The starting design was a 118-residue nanobody (VHH) directed at a DUF5076 domain-containing protein from Caulobacter, whose sequence here may represent a single domain. All structures were modelled, and every effect on binding is a computational judgement of the predicted interface, not a measurement.

Target sequence: MKEQPIPDAAERDPAAMELARIWVAEHGLHCALRIGAYDETPIDEARAWGMMLADLLRHLGRGLSDYYRRDPVEVVDVLLEAIRDELATPSSPVEGGLVRTREDDQDLAHPKAH

Starting nanobody: QVQLQESGGGLVQAGGSLRLSCAGSGRMSEIHFMAWFRQAPGKEREFVSSIVWRGDVTVYRDSVKGRFTIARDNAANAVYLQMNSLKPEDTAVYYCAAINIYTREMYWGQGTQVTVSS

Structure prediction before any mutation:
Amino acid sequence: MKEQPIPDAAERDPAAMELARIWVAEHGLHCALRIGAYDETPIDEARAWGMMLADLLRHLGRGLSDYYRRDPVEVVDVLLEAIRDELATPSSPVEGGLVRTREDDQDLAHPKAH
Amino acid sequence: QVQLQESGGGLVQAGGSLRLSCAGSGRMSEIHFMAWFRQAPGKEREFVSSIVWRGDVTVYRDSVKGRFTIARDNAANAVYLQMNSLKPEDTAVYYCAAINIYTREMYWGQGTQVTVSS
Repeated sequence: MKEQPIPDAAERDPAAMELARIWVAEHGLHCALRIGAYDETPIDEARAWGMMLADLLRHLGRGLSDYYRRDPVEVVDVLLEAIRDELATPSSPVEGGLVRTREDDQDLAHPKAH
Repeated sequence: QVQLQESGGGLVQAGGSLRLSCAGSGRMSEIHFMAWFRQAPGKEREFVSSIVWRGDVTVYRDSVKGRFTIARDNAANAVYLQMNSLKPEDTAVYYCAAINIYTREMYWGQGTQVTVSS
């Protein structure tokens, strides 16, 4: 099993929280996502996820541009275009790979803080 | 690590205007949203408006849309709330908030009183 290492910052910070596990398995992308982390706040979780995904995109863009020696602005533009196109016409279904994490074991229809 | 101070509250007649200011200090570079909340006597604190700290995306509570405008000035570490066409139901203590989405901590000011007389 080829698991990515825990980042040094996450090992140092006792309050670190894993947001997602993302795996290529069984010919698809499978995700375990931490949903509900903003339940005790007035923060819209979809907006918070959007900002965190933008940070991830910037990390990915820097990693790709360094590895392939490409212009970082160009790399981010390519990433955004591919995301937009795939969302408009998905080639892969979202199934089986999503896991919701709740603070208790109950499957609640409506979280209390949203 | 972030400190917020509101100002600009006061007494105003219905139909009048006020501009609230919120001055931030400390680690403002780590902040993702700035927001205004309000709390009337005997009621729960409620969301009024928010803005992305380094962008132009704004959100307004439905009851204030078209009357209130949130704005930011990152050079001054400040956020503002322009309140026009004030109504008695806008009477509340208004709180400035700063939000870091990674820590999920909210930093709050001490509040400024807005009183709208009929």

Residues are numbered sequentially along each chain, not by an antibody scheme, and all mutations refer to the binder.

The nanobody sat across a helical face of the target and an adjoining loop. On the helix, binder His32 and Phe33 (CDR1) and Val52 (CDR2) gathered around target Met51, while binder Phe33 and Ser50 met target Arg47. In CDR3, Ile101 and Tyr102 covered the target helix from Ala48 to Asp55. The target loop, from Ala37 to Ile43, was engaged by the binder's Ile99, Ile101, Arg104, Met106 and framework Phe37.

## Variant 1: I101H/Y102W

Binder Ile101 lay against target Ala48, Met51 and Met52, and its backbone hydrogen-bonded to target Tyr38. Binder Tyr102 touched target Met52 and Asp55 and hydrogen-bonded to the latter. Were the binder to take on I101H/Y102W, the predicted result would be a loss of binding. No reliable pose emerged. Histidine may be too polar for the methionine patch, or tryptophan unable to replace the tyrosine hydroxyl, but the two effects could not be separated.

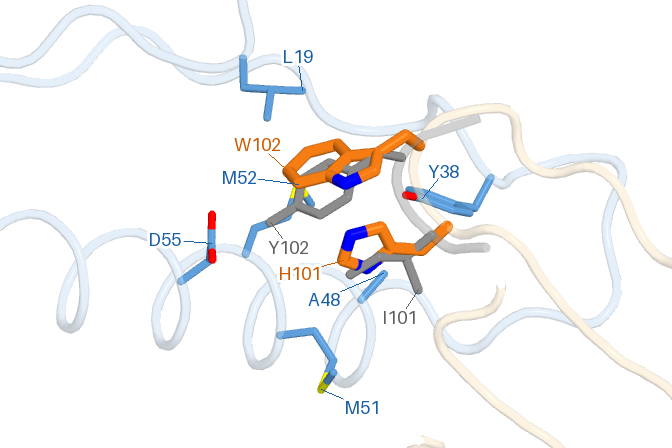
I101H/Y102W near target Tyr38, Ala48, Met51, Met52 and Asp55, with old side chains gray, new ones orange and target residues blue. The close-ups each come from a single predicted structure, whose polar contacts are dashed; only those that persist from model to model count as bonds in the text.

## Variant 2: V57S

Val57, in CDR2, only grazed target Arg47. With V57S in place, predicted binding rose, and this became the working design. Ser57 formed a backbone hydrogen bond to Arg47, although binder Tyr102 lost its packing on target Asp55. Because the new bond used the main chain, the small serine probably helped by letting the arginine approach.

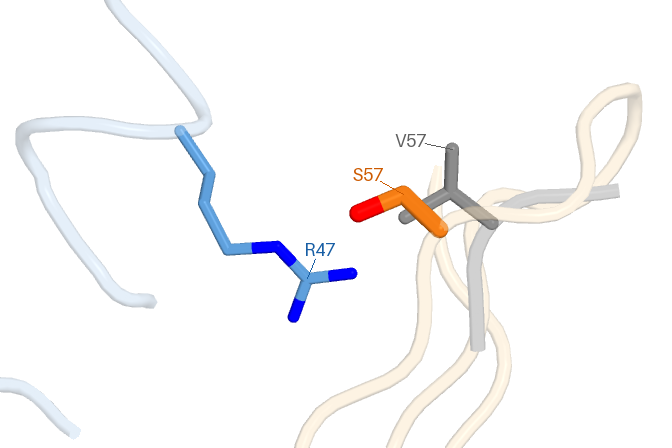
V57S beside target Arg47.

## Variant 3: M106Y

Met106, in CDR3, rested on target Pro42 and Ile43. The M106Y substitution reduced predicted affinity and was not kept. Tyr106 still met Pro42 but no longer reached Ile43, suggesting that in this pose the rigid ring followed the loop less well than flexible methionine.

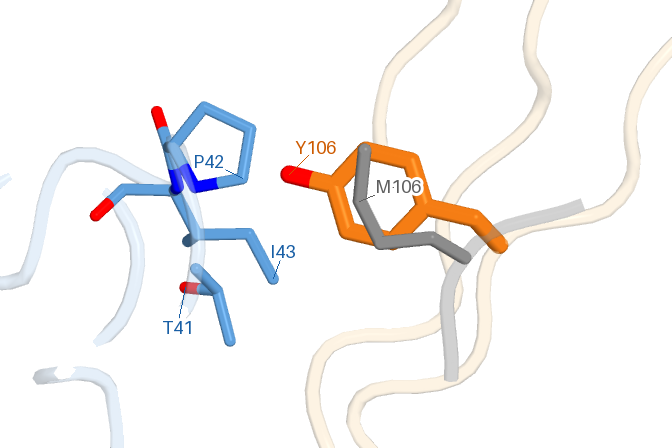
M106Y with target Thr41, Pro42 and Ile43.

## Variant 4: Y102N

Binder Tyr102 lay on target Met52 and hydrogen-bonded to target Asp55. If Y102N were made, the modelling indicated, binding would probably be severely compromised. The complex could not be placed with confidence. Asparagine can donate a hydrogen bond, but it likely lacks both the reach to Asp55 and the surface to cover Met52.

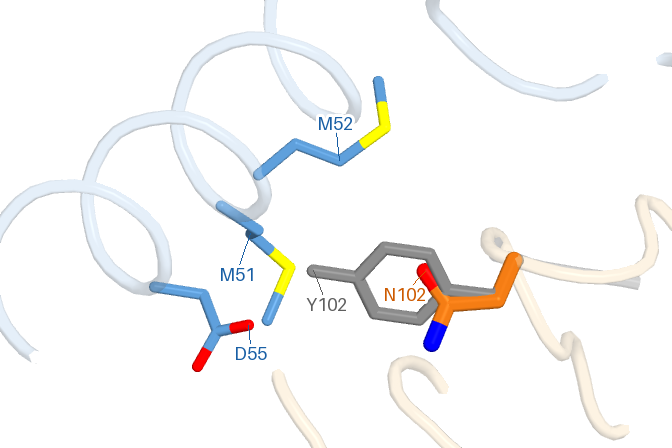
Y102N near target Met51, Met52 and Asp55.

## Variant 5: V52A

Binder Val52, in CDR2, leaned on target Met51. Under V52A, computed affinity held roughly steady, and the working design kept valine. Ala52 only brushed target Arg47 and Met51, while binder Tyr102 regained its packing on target Asp55. Either the valine contact was worth little or that gain offset its loss.

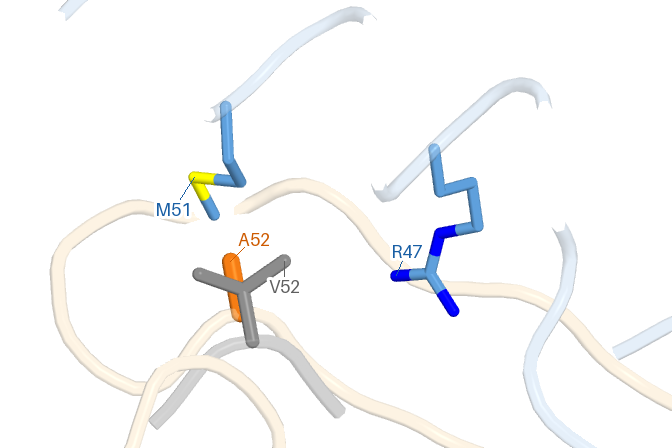
V52A with target Arg47 and Met51.

## Variant 6: V52N/Y102I

This pair replaced the binder valine on target Met51 and the tyrosine spanning target Met52 and Asp55. Were the binder to take on both, a large loss of binding would be expected. The model found no dependable pose. Isoleucine cannot hydrogen-bond to Asp55 through its side chain, which makes Y102I a plausible cause, but a polar asparagine beside Met51 may also have contributed.

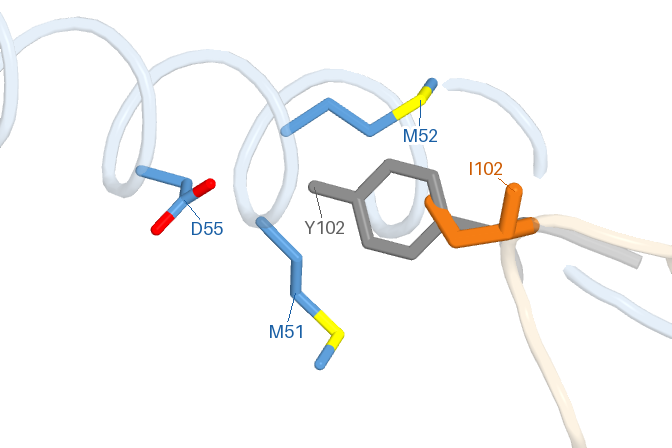
Y102I near target Met51, Met52 and Asp55.

## Variant 7: S57W

Binder Ser57 held target Arg47 through its backbone. With S57W in place, modelled binding fell, so serine stayed. Trp57 lay against Arg47, but the backbone bond disappeared, as did the hydrogen bond from binder Ser50 and the packing from binder Val59 to that arginine. New contacts from binder Phe33 to target Ile43 and from binder Ile99 to target Pro42 did not compensate. The bulky indole probably displaced Arg47 from its polar partners.

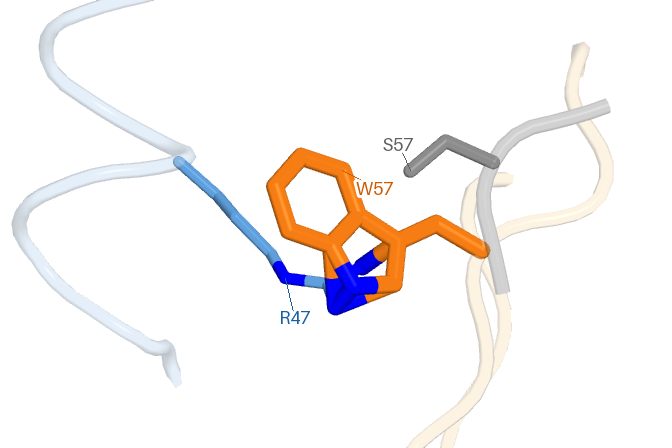
S57W beside target Arg47.

## Variant 8: S57R

The same serine, with its backbone bond to target Arg47, was changed to arginine. The S57R substitution lowered predicted affinity and was set aside. Arg57 touched Arg47, bringing like charges together, and the hydrogen bonds from binder positions 50 and 57 were again lost. Repulsion may have added to the cost of a large side chain here.

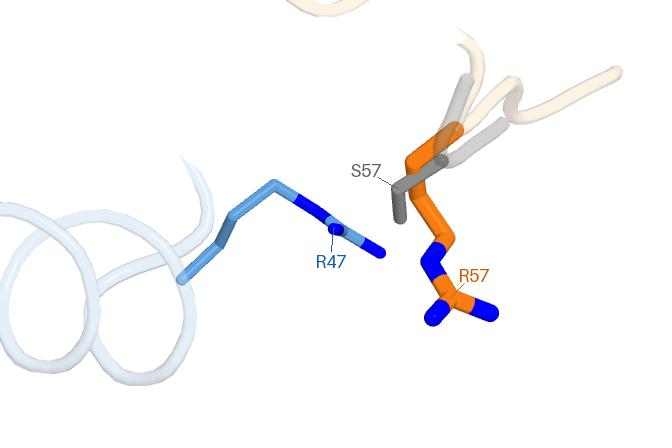
S57R beside target Arg47.

## Variant 9: I99F

Ile99, in CDR3, contacted only target Ile43. If I99F were made, binding would probably be improved, according to the model, and the mutation joined V57S in the working design. Phe99 spread across target Tyr38, Thr41 and Ile43, and binder Phe33 also came to rest on Ile43. The broader ring appeared to fill space along the loop that isoleucine had left open.

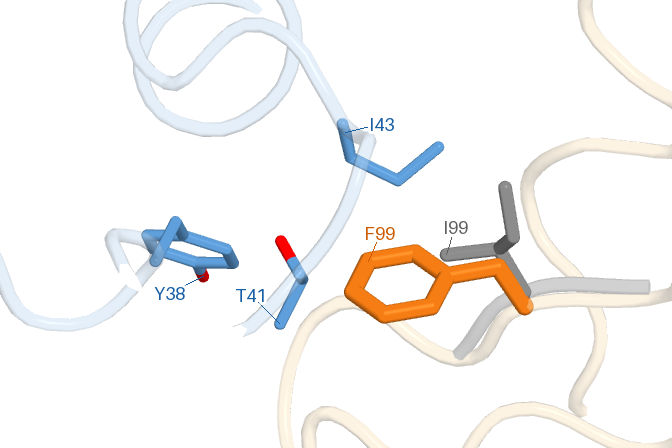
I99F with target Tyr38, Thr41 and Ile43.

## Variant 10: F99N

Binder Phe99 now bridged target Tyr38, Thr41 and Ile43. Under F99N, predicted affinity went down, and phenylalanine was retained. Asn99 reached only Ile43, and binder Phe33 lost its contact with that residue. This supported the inference that the site rewards a large nonpolar surface.

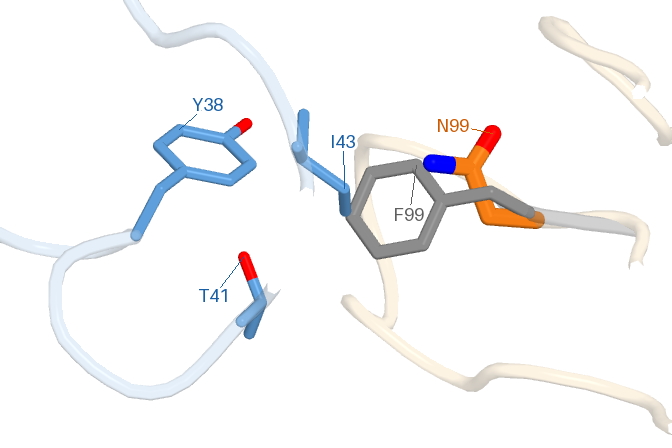
F99N with target Tyr38, Thr41 and Ile43.

## Variant 11: M106Y

M106Y was next tested alongside Phe99, in a design where binder Met106 sat on target Pro42. Were this binder to take it on, the computed result would be a large loss of binding, so methionine remained. Tyr106 merely skimmed target Thr41, Pro42 and Ile43. Binder Phe47 moved from target His114 to Pro42, and binder Val52 and Ile101 gained packing on target Met51 and Tyr38, respectively. However, binder Ser50 and Ser57 both lost their hydrogen bonds to target Arg47. A poorly seated ring may have disturbed the interface well beyond its own site.

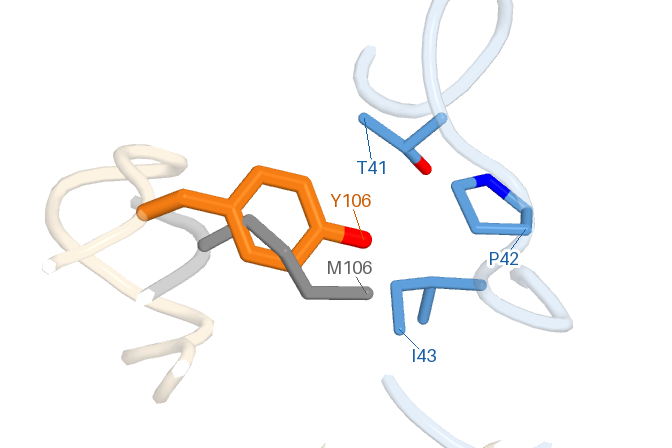
M106Y with target Thr41, Pro42 and Ile43.

## Variant 12: F33E

Phe33, in CDR1, lay against target Ile43, Arg47 and Met51. With F33E in place, predicted binding fell, and the working design was unchanged. Glu33 formed a salt bridge with Arg47 but gave up the ring's packing. Binder Val52 gained contact with Met51, while binder Phe99 lost target Thr41 and binder Phe47 lost target His114. In this setting, the charge pair apparently did not repay the lost nonpolar contact.

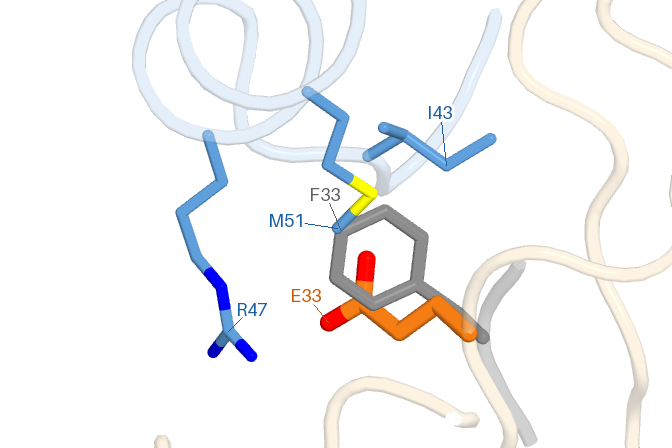
F33E with target Ile43, Arg47 and Met51.

## Variant 13: E105K/M106Y

In CDR3, Glu105 had no consistent contact with the target, and Met106 rested on target Pro42. The E105K/M106Y substitution sharply reduced predicted affinity and was not adopted. Lys105 likewise found no stable partner, and the other changes matched those of variant 11, including the loss of both serine bonds to target Arg47. Since M106Y alone had done the same, the charge reversal appeared to matter little.

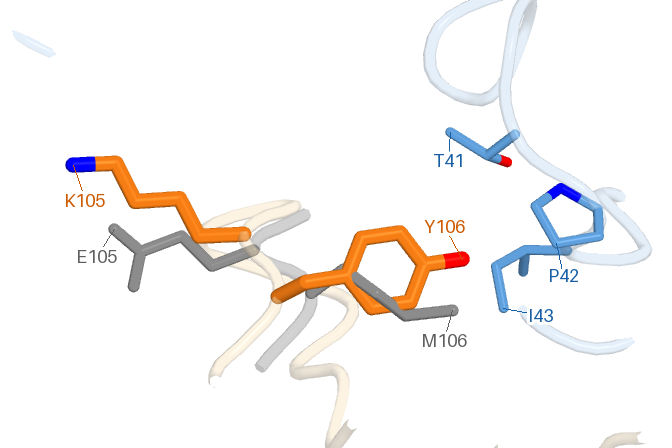
E105K/M106Y with target Thr41, Pro42 and Ile43.

## Variant 14: S50Y/I101L

Ser50, in CDR2, hydrogen-bonded to target Arg47, while binder Ile101 covered target Ala48, Met51 and Met52 and bonded to Tyr38 through its backbone. If S50Y/I101L were made, modelled binding would probably be compromised, and neither mutation was carried forward. Tyr50 hydrogen-bonded to Arg47 and packed on it and on target Ile43. Leu101 kept the isoleucine's contacts and added packing on Tyr38. Elsewhere, binder Ser57 lost its bond to Arg47 and binder Phe47 left target His114. Crowding around the arginine is a possible explanation, though neither mutation was tested alone.

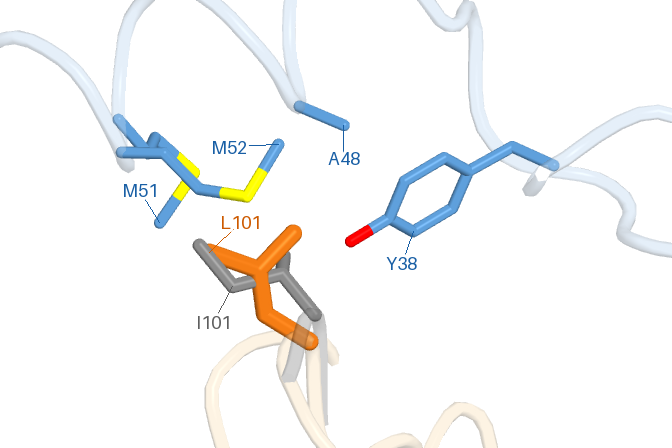
I101L with target Tyr38, Ala48, Met51 and Met52.

## Variant 15: S50G

Here binder Ser50, a hydrogen-bond partner of target Arg47, was changed by itself. Under S50G, computed affinity went down, and serine was kept. Gly50 made no lasting contact. The bond from binder Ser57 to Arg47 also vanished, along with the packing of binder His32 on target Met51 and binder Phe47 on target His114. The serine hydroxyl may have helped hold the arginine where Ser57 could reach it.

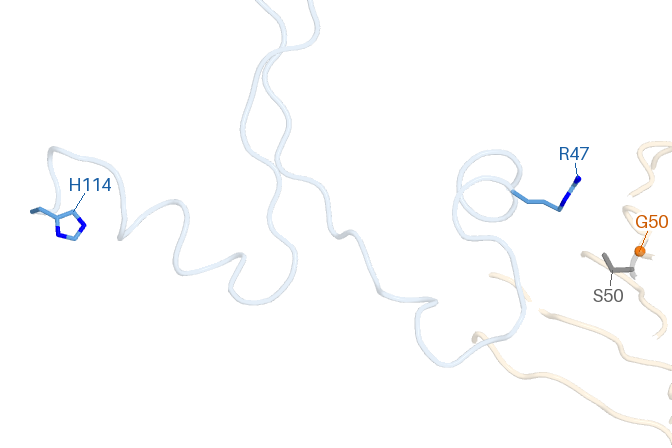
S50G with target Arg47 and His114.

## Variant 16: F33E/M106Y

This variant replaced binder Phe33, on target Ile43, Arg47 and Met51, together with binder Met106, on target Pro42. Were the binder to take on both, the predicted result would be an improvement in binding, and the pair entered the working design. The pose shifted. Glu33 formed a salt bridge with Arg47 and also lay against Met51, while Tyr106 settled on target Thr41 and Pro42. Binder Phe99 and framework Trp108 closed on Pro42 too. Binder His32, Phe47 and Phe99 lost contact with target Met51, His114 and Tyr38, respectively.

Each mutation had been unfavorable alone in the same background, so the gain belonged to the combination. Removing the ring at position 33 may have allowed the binder to reseat around the proline, with the salt bridge securing the new position.

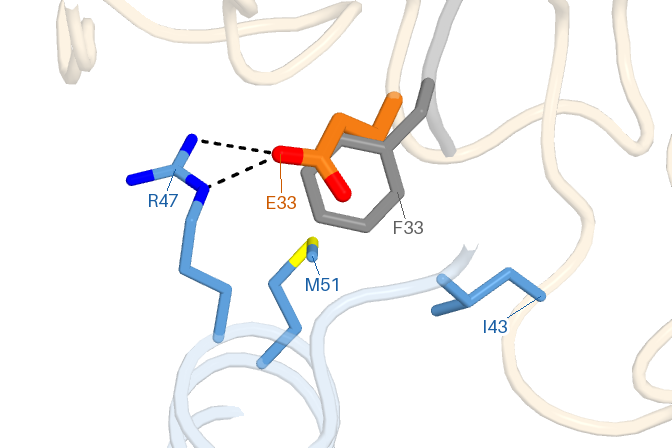
F33E with target Ile43, Arg47 and Met51.

## Variant 17: I51T

Binder Ile51, in CDR2, made only glancing contact with target Arg47. With I51T in place, predicted binding stayed about level, and isoleucine was retained. Thr51 was equally peripheral, which probably explains why the added hydroxyl made little difference.

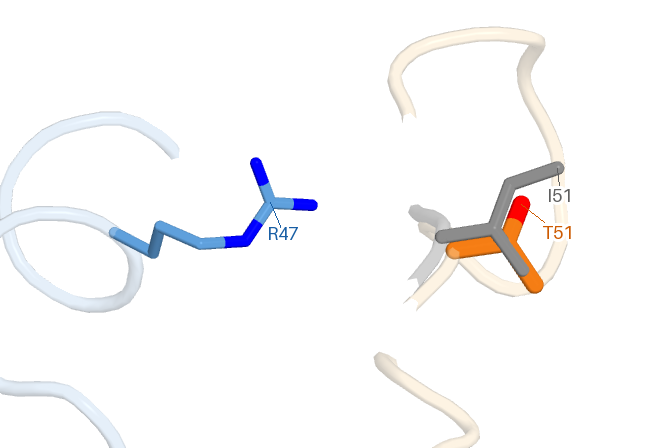
I51T near target Arg47.

## Variant 18: Y102N

In the shifted pose, binder Tyr102 still covered target Met52 and hydrogen-bonded to target Asp55. The Y102N substitution reduced predicted affinity, and tyrosine stayed. A pose was obtained this time, in which Asn102 scarcely reached Met52 and made no bond to Asp55, consistent with a side chain too short for either role.

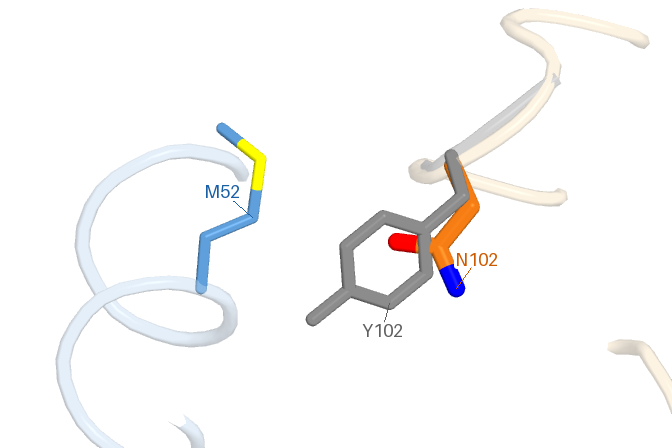
Y102N near target Met52, with the previous binder superimposed on the new pose.

## The resulting design

The best design overall carried F33E/V57S/I99F/M106Y. Its predicted binding was far better than that of the starting nanobody, although the modelled interface was only moderately confident.

Final sequence: QVQLQESGGGLVQAGGSLRLSCAGSGRMSEIHEMAWFRQAPGKEREFVSSIVWRGDSTVYRDSVKGRFTIARDNAANAVYLQMNSLKPEDTAVYYCAAFNIYTREYYWGQGTQVTVSS

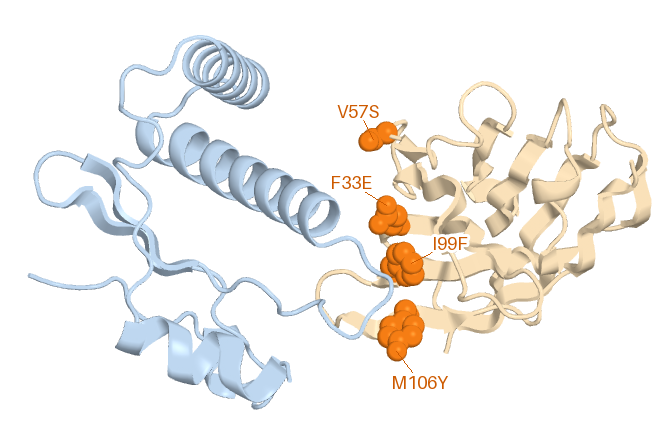
The whole final complex, with the target pale blue, the binder pale orange and side chains that differ from the start as orange spheres.

## What the predictions favor

On the target's helix, the predictions favor a nonpolar residue at binder position 101, where isoleucine covered Ala48 and Met51, and tyrosine at 102, with its ring on Met52 and its hydroxyl available to Asp55. Every variant that replaced this tyrosine fared worse. Target Arg47 was best served by small polar residues at binder positions 50 and 57 and, in the final pose, an acid at 33. Bulk or positive charge at 57 and glycine at 50 were disfavored.

Along the target's loop, the predictions favor aromatic packing. Phenylalanine at binder position 99 outperformed both isoleucine and asparagine, and it finally joined binder Phe37, Tyr106 and Trp108 around target Pro42. Binder Arg104, which was never varied, lay against target Met17, Ala37 and Tyr38 and hydrogen-bonded to the Ala37 backbone. Binder positions 51 and 52 tolerated the smaller residues tried singly there. Glu33 and Tyr106 were favored only as a pair, so the predictions argue against introducing either without the other.